Designing a minibinder against a YokE-like PH domain protein

The target was a YokE-like PH domain-containing protein from Leptospira, possibly a single domain of the full protein. The binder was a helical miniprotein of 75 residues. All structures here were computed, and every statement about binding is a prediction drawn from a modeled interface, with nothing measured.

Target sequence: MQTSDQIKSQIQSLLTNHPEISVDVLFLYVPEFKILHQFLDENETIKGYCIGLLEGKQKKYTAGKWLLVLTKKQIHLLRNPMLGNPTHIPIDFAELQNTSTKLGWFFGQIHLETETETFRLIQIGKKDFQFFLPSLQSYLK

Starting design: MTVEERPLEHLRDARRVAPEVARREGPEAGAQMEEKAIEYLREEVEYLRELGDEAGARELEEAFRRALARFEAES

Computed backbone of the complex, before any changes:
Amino acid sequence: MQTSDQIKSQIQSLLTNHPEISVDVLFLYVPEFKILHQFLDENETIKGYCIGLLEGKQKKYTAGKWLLVLTKKQIHLLRNPMLGNPTHIPIDFAELQNTSTKLGWFFGQIHLETETETFRLIQIGKKDFQFFLPSLQSYLK
Amino acid sequence: MTVEERPLEHLRDARRVAPEVARREGPEAGAQMEEKAIEYLREEVEYLRELGDEAGARELEEAFRRALARFEAES
């Protein structure tokens, strides 16, 4: 299990070319980063992230803002609400049957489909989507 | 952790990072961090109301009220 400081260091490294983004401010507004360390293996490194709204077609997951984290091993979907327990959805790359992405005028969307579930992250900020998309495409087939 | 401790930790985190934000982005940006944290908590309450979860919204609003009182006393 990694530490929260190790996660912060990895995110800081991803943002080397984006000095306008403060990791401290990011963690304040995306509290999912504060618990991410609990769900990563010791050697599992973060390759990218984005934030969006999980579309509510599935009733078993809380709607709202979710963090998507990409590692070499898998995709992590994470929600850390102010009330209630956090939710972690790991999606191994081998489980993905269909994926797609779409960038509109203002927002991006990511569609992930497994044998049993469909996940659709919408309203991803355009800059975040363009920052994240190359990492995602390198791991999807 | 009690219900009020999540909002309180959020407010404390804003206070903790404010000096670094001030050094990087100027004193006004640093000074705004606590207000931004308060705004975040209000948005979370409003989000629960938009979902129709009025009981959750009232619970979070009460936790926020208690946390803010305690946070202000720590000044």
């Amino acid at each position: 299990m990694q530490t929260s400081d190790q996660i912060k260091s990895q995110i800081q490294s991803l943002l080397t070319n984006h000095p306008e983004i403060s990791v401290d401010v990011l963690f304040l507004y995306v509290p999912e980063f504060k618990i991410l360390h609990q769900f990563l293996d010791e050697n599992e490194t973060i390759k990218g992230y984005c934030i969006g709204l999980l579309e509510g077609k599935q009733k078993k997951y809380t709607a709202g803002k979710w963090l998507l984290v990409l590692t070499k091993k898998q995709i992590h979907l994470l929600r850390n609400p102010m009330l209630g327990n956090p939710t972690h959805i790991p999606i191994d790359f081998a489980e993905l049957q269909n994926t797609s992405t779409k960038l509109g005028w203002f927002f991006g969307q990511i569609h992930l489909e497994t044998e049993t579930e469909t996940f659709r992250l919408i309203q991803i900020g355009k800059k975040d989507f363009q920052f994240f998309l190359p990492s995602l495409q390198s791991y999807l087939k | 952790m009690t219900v009020e401790e999540r909002p309180l930790e959020h407010l404390r985190d804003a206070r903790r990072v404010a000096p670094e934000v001030a050094r990087r982005e100027g004193p006004e940006a640093g000074a705004q961090m606590e207000e931004k944290a308060i705004e975040y908590l209000r948005e979370e309450v409003e989000y629960l109301r938009e979902l129709g979860d009025e009981a959750g919204a009232r619970e979070l609003e009460e936790a926020f009220r208690r946390a803010l009182a305690r946070f202000e006393a720590e000044s």

In the starting model, three binder helices met the target. From helix 1, Arg6 hydrogen-bonded to the target's Asn80 and Pro81, His10 and Ala14 lay against its Leu28, Asp13 paired with its Lys34, and Arg24 bonded to its Ser22. From helix 2, Met33, Lys36 and Tyr40 covered the target's helical patch of Val25, Tyr29 and Pro31, Glu44 paired with its Arg79, and Tyr47 and Leu51 reached the loop around its Ala63. Helix 3 placed Glu59 against the target's Leu83. The target's Met82, in a loop, sat among side chains from all three helices.

Each round made a substitution in the best design so far, called the reference, which at first was the starting design.

1. Variant Leu41Pro was predicted to be affinity-lowering. Leu41, in helix 2, had packed against the target's Met82, and with proline there the model could not place the binder reliably. Proline lacks the backbone NH that a helix needs, so it probably disturbed the helix as well as removing a nonpolar contact.

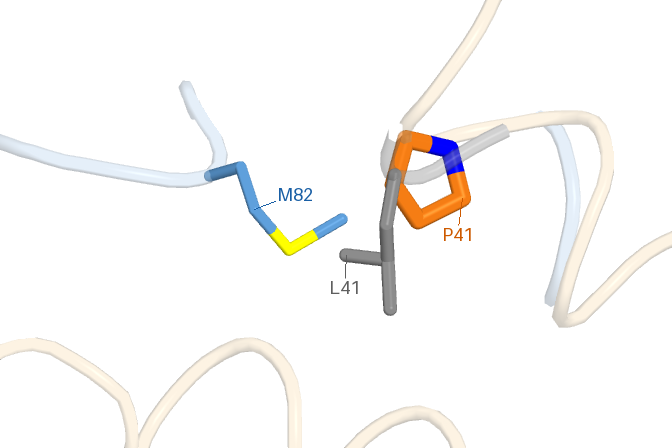
Leu41Pro beside the target's Met82, with the old side chain in gray, the new one in orange and target residues in blue. The close-ups each come from a single predicted structure, whose polar contacts are dashed; the description keeps to bonds found in a majority of the models.

2. Asp13Lys likely disfavored complex formation. Asp13, in helix 1, had formed a salt bridge with the target's Lys34, whereas the variant had no dependable docking arrangement. Reversing the charge presumably turned an attraction into a repulsion between lysines.

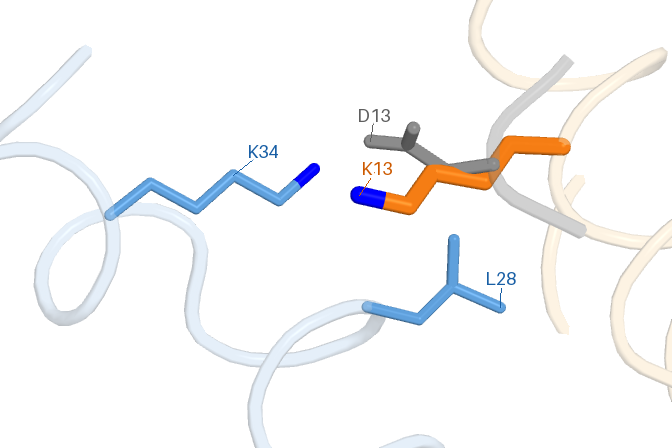
Asp13Lys with the target's Leu28 and Lys34.

3. In the model, Glu44Met rendered the binder less sticky toward the target. Glu44 had reached from helix 2 to form a salt bridge with Arg79 on a target strand. Methionine has a similar length but no charge, and losing that pairing may explain why the variant's placement became uncertain.

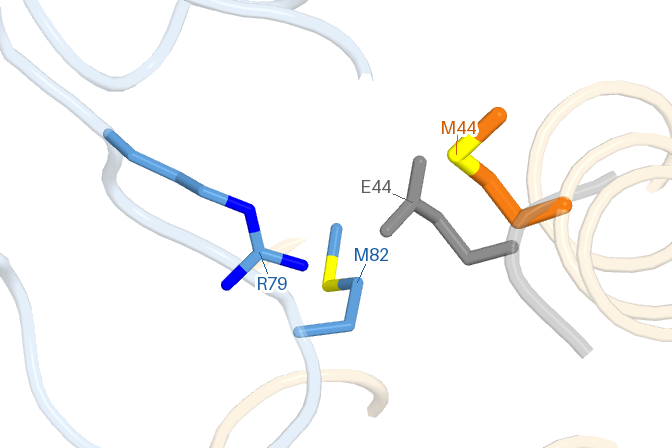
Glu44Met with the target's Arg79 and Met82.

4. According to the structural model, Arg6Asn greatly decreased binding. Arg6, early in helix 1, had hydrogen-bonded to the target's Asn80 and the backbone of its Pro81 while lying along its Met82. No trustworthy complex emerged with asparagine, which can donate hydrogen bonds but was probably too short to reach these partners.

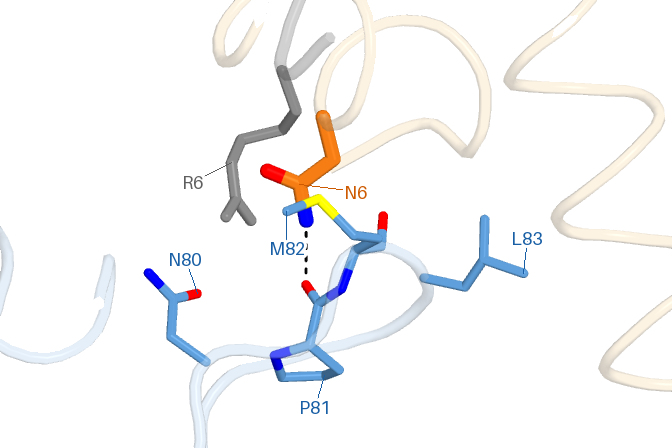
Arg6Asn with the target's Asn80, Pro81, Met82 and Leu83.

5. Variant Arg6Gln was also predicted to lower affinity, though less severely. The binder again lacked a well-defined position on the target. Glutamine is one carbon longer than asparagine, but apparently still could not replace the reach and charged, hydrogen-bonding tip that arginine brought to the target's Asn80 loop.

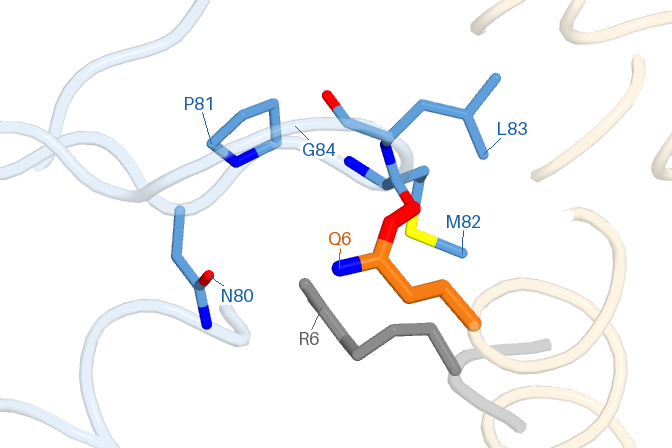
Arg6Gln with the target loop from Asn80 to Gly84.

6. Glu44Ser was expected to disfavor complex formation. Serine is short and neutral, so it could not reproduce the salt bridge to the target's Arg79, and the docking was unresolved. A small polar residue and a long nonpolar one had now both fallen short, which pointed to the negative charge as the useful feature.

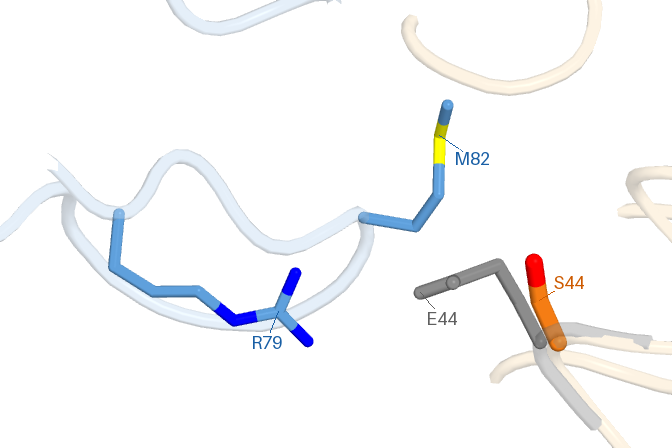
Glu44Ser, laid onto the earlier design's pose, with the target's Arg79 and Met82.

7. Ala14Lys made the modeled binder far less sticky toward the target. Ala14, in helix 1, had rested on the target's Leu28, and the lysine variant yielded no convincing complex. A long, charged side chain probably fitted poorly where a methyl group had met a nonpolar surface.

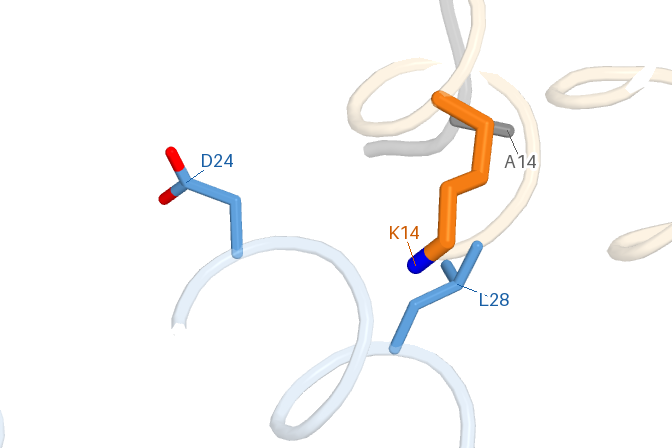
Ala14Lys, laid onto the earlier design's pose, with the target's Asp24 and Leu28.

8. The structural model indicated that His10Ile decreased binding. His10, in helix 1, had touched both Leu28 and Met82 of the target, but with isoleucine the binder's position was unclear. Greater hydrophobicity was not enough, perhaps because a branched side chain could not fill the space as a flat ring did.

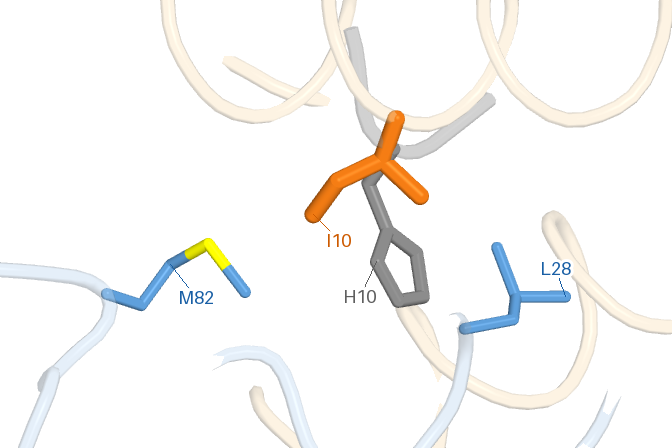
His10Ile with the target's Leu28 and Met82.

9. Variant Pro7Lys was predicted to be strongly affinity-lowering. Pro7 had only grazed the target's Met82, yet replacing it left no reliable complex. So faint a contact did not explain so large an effect. Proline may have shaped the beginning of helix 1, or lysine may have been unwelcome near the methionine.

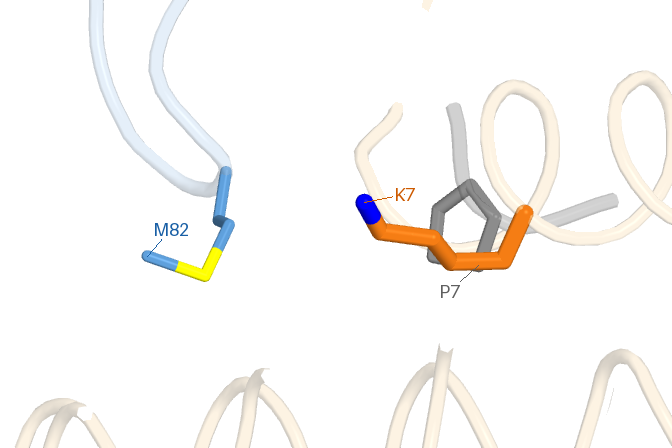
Pro7Lys with the target's Met82.

10. Arg6Trp likely disfavored complex formation by a wide margin. Arginine's bonds to the target's Asn80 and Pro81 gave way to an unsettled interface. Tryptophan offers ample packing surface but is rigid, neutral and has only one side-chain donor. Together with the asparagine and glutamine results, this suggested a need for a long, flexible, positively charged donor.

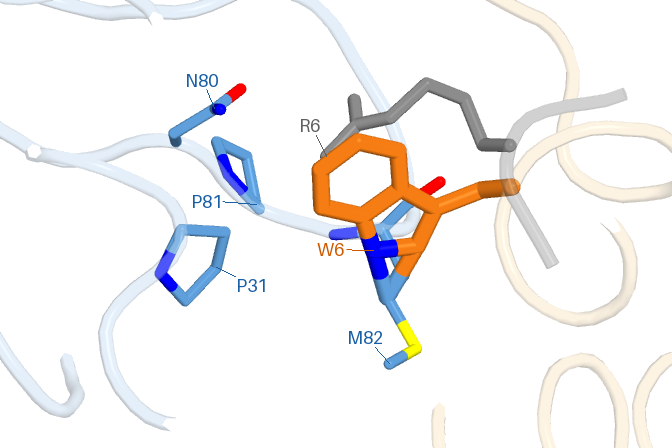
Arg6Trp with the target's Pro31, Asn80, Pro81 and Met82.

11. In the prediction, Tyr40Asp left the binder much less sticky. Tyr40, in helix 2, had packed against the target's Tyr29, Pro31 and Met82, and the variant could not be docked with any certainty. Aspartate removed the ring and brought a charge to a largely nonpolar patch, and either change could have been costly.

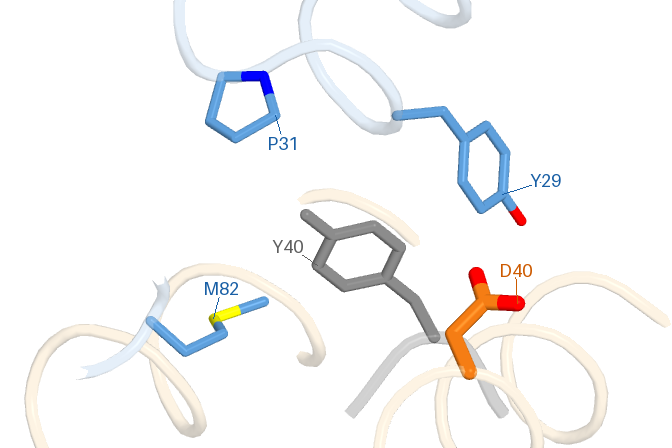
Tyr40Asp with the target's Tyr29, Pro31 and Met82.

12. According to the structural model, Leu51Asp greatly increased binding. Leu51, late in helix 2, had simply leaned on the target's Ala63. Aspartate kept that contact, added one with the target's Thr62, and hydrogen-bonded to the Ala63 backbone. Loops often expose backbone NH groups, which a short carboxylate is well suited to accept bonds from. Elsewhere, the binder's Pro7 and Glu44 now packed against Met82 and its Met33 against Tyr29, suggesting that the whole binder had settled more closely. This variant became the reference.

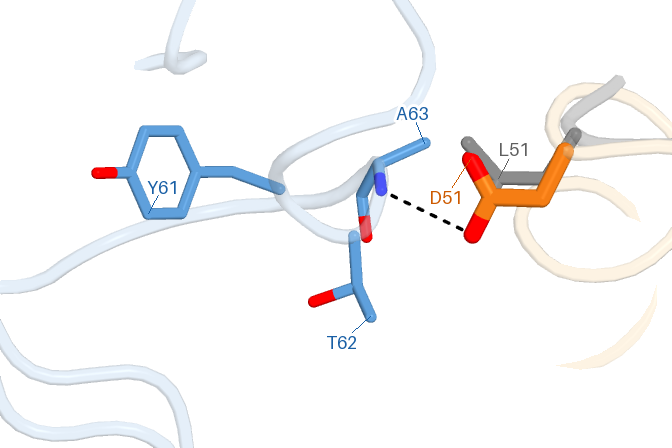
Leu51Asp, with the old binder laid onto the new pose, beside the target's Tyr61, Thr62 and Ala63.

13. Variant Glu59Tyr was predicted to be affinity-preserving. Both glutamate and tyrosine at this helix 3 position lay against the target's Leu83. The ring found no new partner, so the contact seemed to depend little on side-chain identity. The reference kept Glu59.

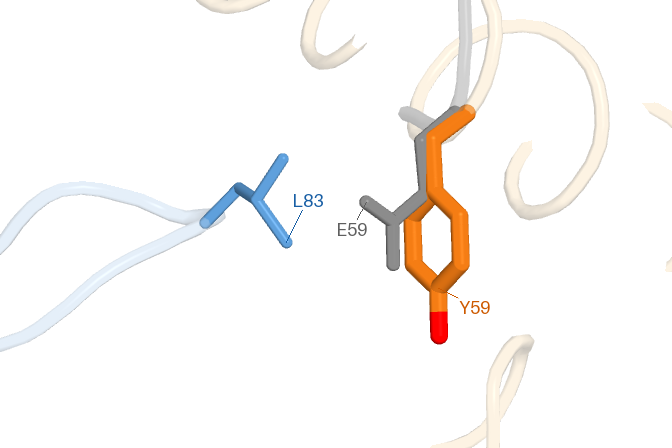
Glu59Tyr with the target's Leu83.

14. Glu50Arg likely left complex formation essentially unaffected. Glu50, in helix 2, had just brushed the target's Ala63, and arginine made only glancing contact with that residue and the target's Lys60. The position was probably too peripheral for a charge reversal to matter, and the substitution was not kept.

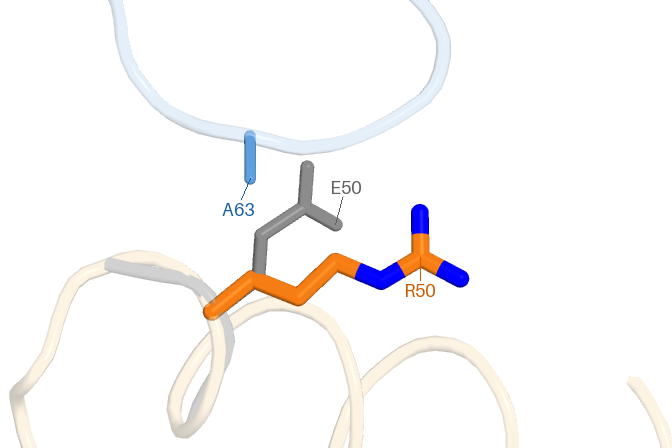
Glu50Arg with the target's Ala63.

15. Glu20Asn left the modeled binder about as sticky as before. Glu20, in helix 1, had sat near the like charge of the target's Asp24. Asparagine removed that apparent clash but made no lasting contact of its own. Water may already have screened the repulsion, and Glu20 stayed.

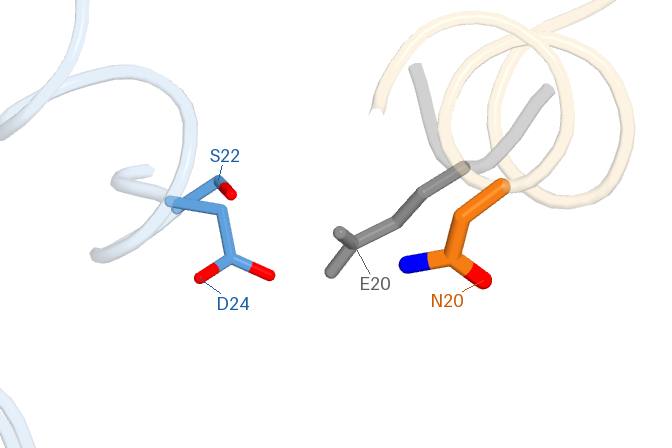
Glu20Asn with the target's Ser22 and Asp24.

16. By the structural model, Tyr40Phe left binding nearly unchanged. Phenylalanine covered the same target residues as tyrosine, namely Tyr29, Pro31 and Met82. Read alongside Tyr40Asp, this implied that the ring did the work and the hydroxyl was dispensable. The reference retained Tyr40.

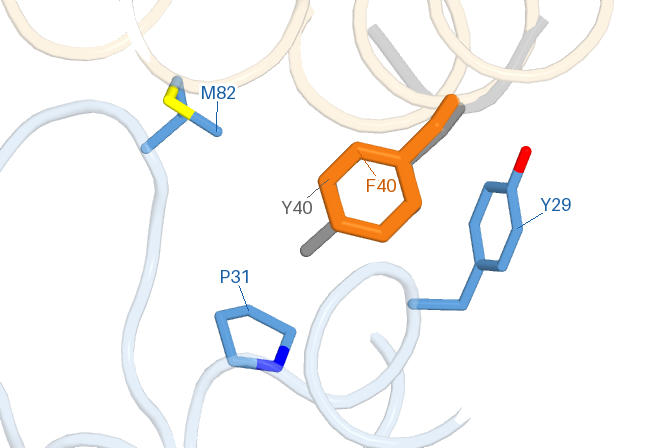
Tyr40Phe with the target's Tyr29, Pro31 and Met82.

17. Variant Glu44Arg was predicted to be affinity-lowering. In the reference, Glu44 paired with the target's Arg79, hydrogen-bonded to the backbone of its Met82 and packed against that residue. Arginine held none of these contacts, presumably repelled by Arg79. The binder's Pro7 and Met33 also lost their packing, and its Arg16 came near the like-charged Lys8 of the target. New contacts from the binder's Val3 to Leu83 and from its Arg6 to the Asn80 backbone did not compensate.

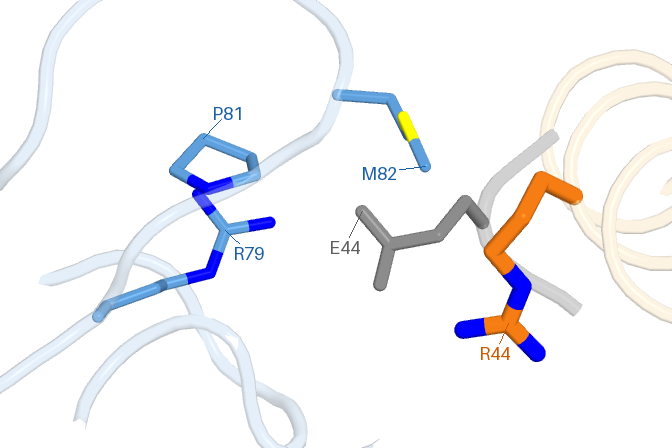
Glu44Arg with the target's Arg79, Pro81 and Met82.

18. Met33Glu likely favored complex formation. Met33, in helix 2, had packed against the target's Val25 and Tyr29, with its own backbone hydrogen-bonded to Tyr29. Glutamate gave up Val25, kept both Tyr29 interactions and added a side-chain hydrogen bond to that tyrosine, whose hydroxyl is a natural donor for a carboxylate. The binder's Val17 took over the Val25 contact and its Glu20 bonded to the target's Ser22, while Asp51 lost touch with Thr62. The gain may have come from adding polar bonds while keeping Val25 covered. This variant, still carrying Asp51, became the reference.

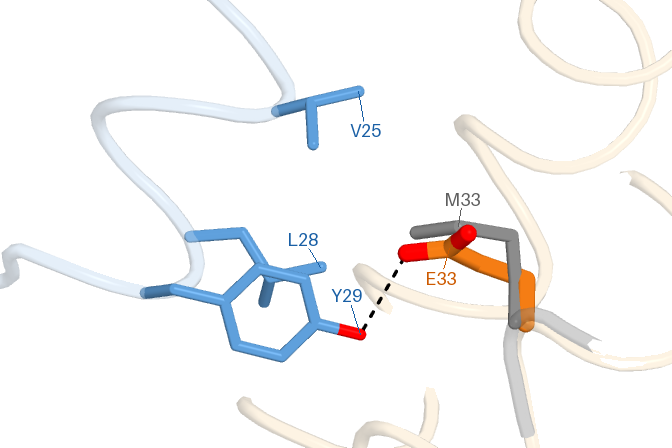
Met33Glu with the target's Val25, Leu28 and Tyr29.

19. In the model, His10Phe made the binder no more or less sticky overall. Phenylalanine packed against the target's Leu28, Tyr29 and Met82, as histidine now did, although the binder's Ala37 lost its backbone bond to Tyr29 and its Tyr40 lost contact with Pro31. Since isoleucine had fared worse, albeit in the starting design, a flat ring seemed to suit this site. His10 was retained.

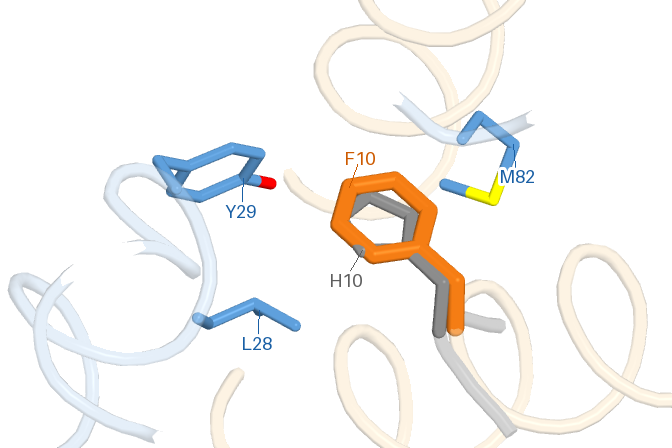
His10Phe with the target's Leu28, Tyr29 and Met82.

The best design came from round 18 and carried Leu51Asp and Met33Glu. It was predicted to bind far better than the starting design, with a confidently modeled interface.

Final design: MTVEERPLEHLRDARRVAPEVARREGPEAGAQEEEKAIEYLREEVEYLREDGDEAGARELEEAFRRALARFEAES

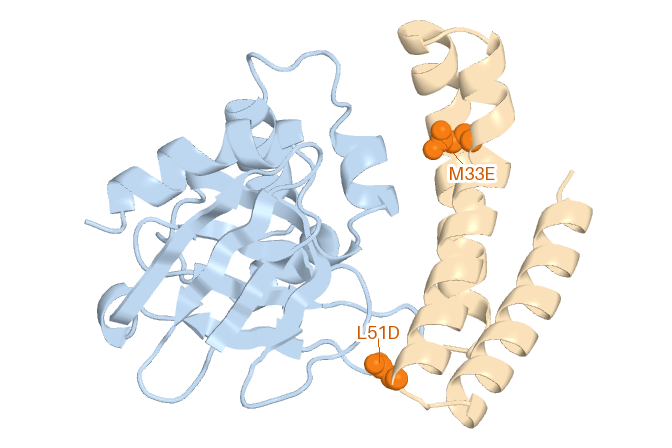
The whole final complex, with the target in pale blue, the binder in pale orange and the side chains that differ from the start as orange spheres.

For this target, the predictions favored a nonpolar center around its Met82, Leu28 and Tyr29. On the binder, that meant a flat ring at position 10 (histidine or phenylalanine), an aromatic ring at 40 (tyrosine or phenylalanine), and retention of Pro7, Ala14 and Leu41, each tested against only one disruptive replacement. Around this center they favored specific polar partners: Arg6 for the target's Asn80 loop, Asp13 for its Lys34, Glu44 for its Arg79, Glu33 for its Tyr29, and Asp51 for the backbone of its Ala63. Binder positions 20, 50 and 59 tolerated the substitutions tried.

The predictions argued against proline within helix 2, new charges at positions 7, 14 and 40, any tested replacement of Arg6, and loss of the acids facing Lys34 and Arg79. Both predicted gains came from exchanging a nonpolar side chain outside the center for a carboxylate with a hydrogen-bond partner within reach.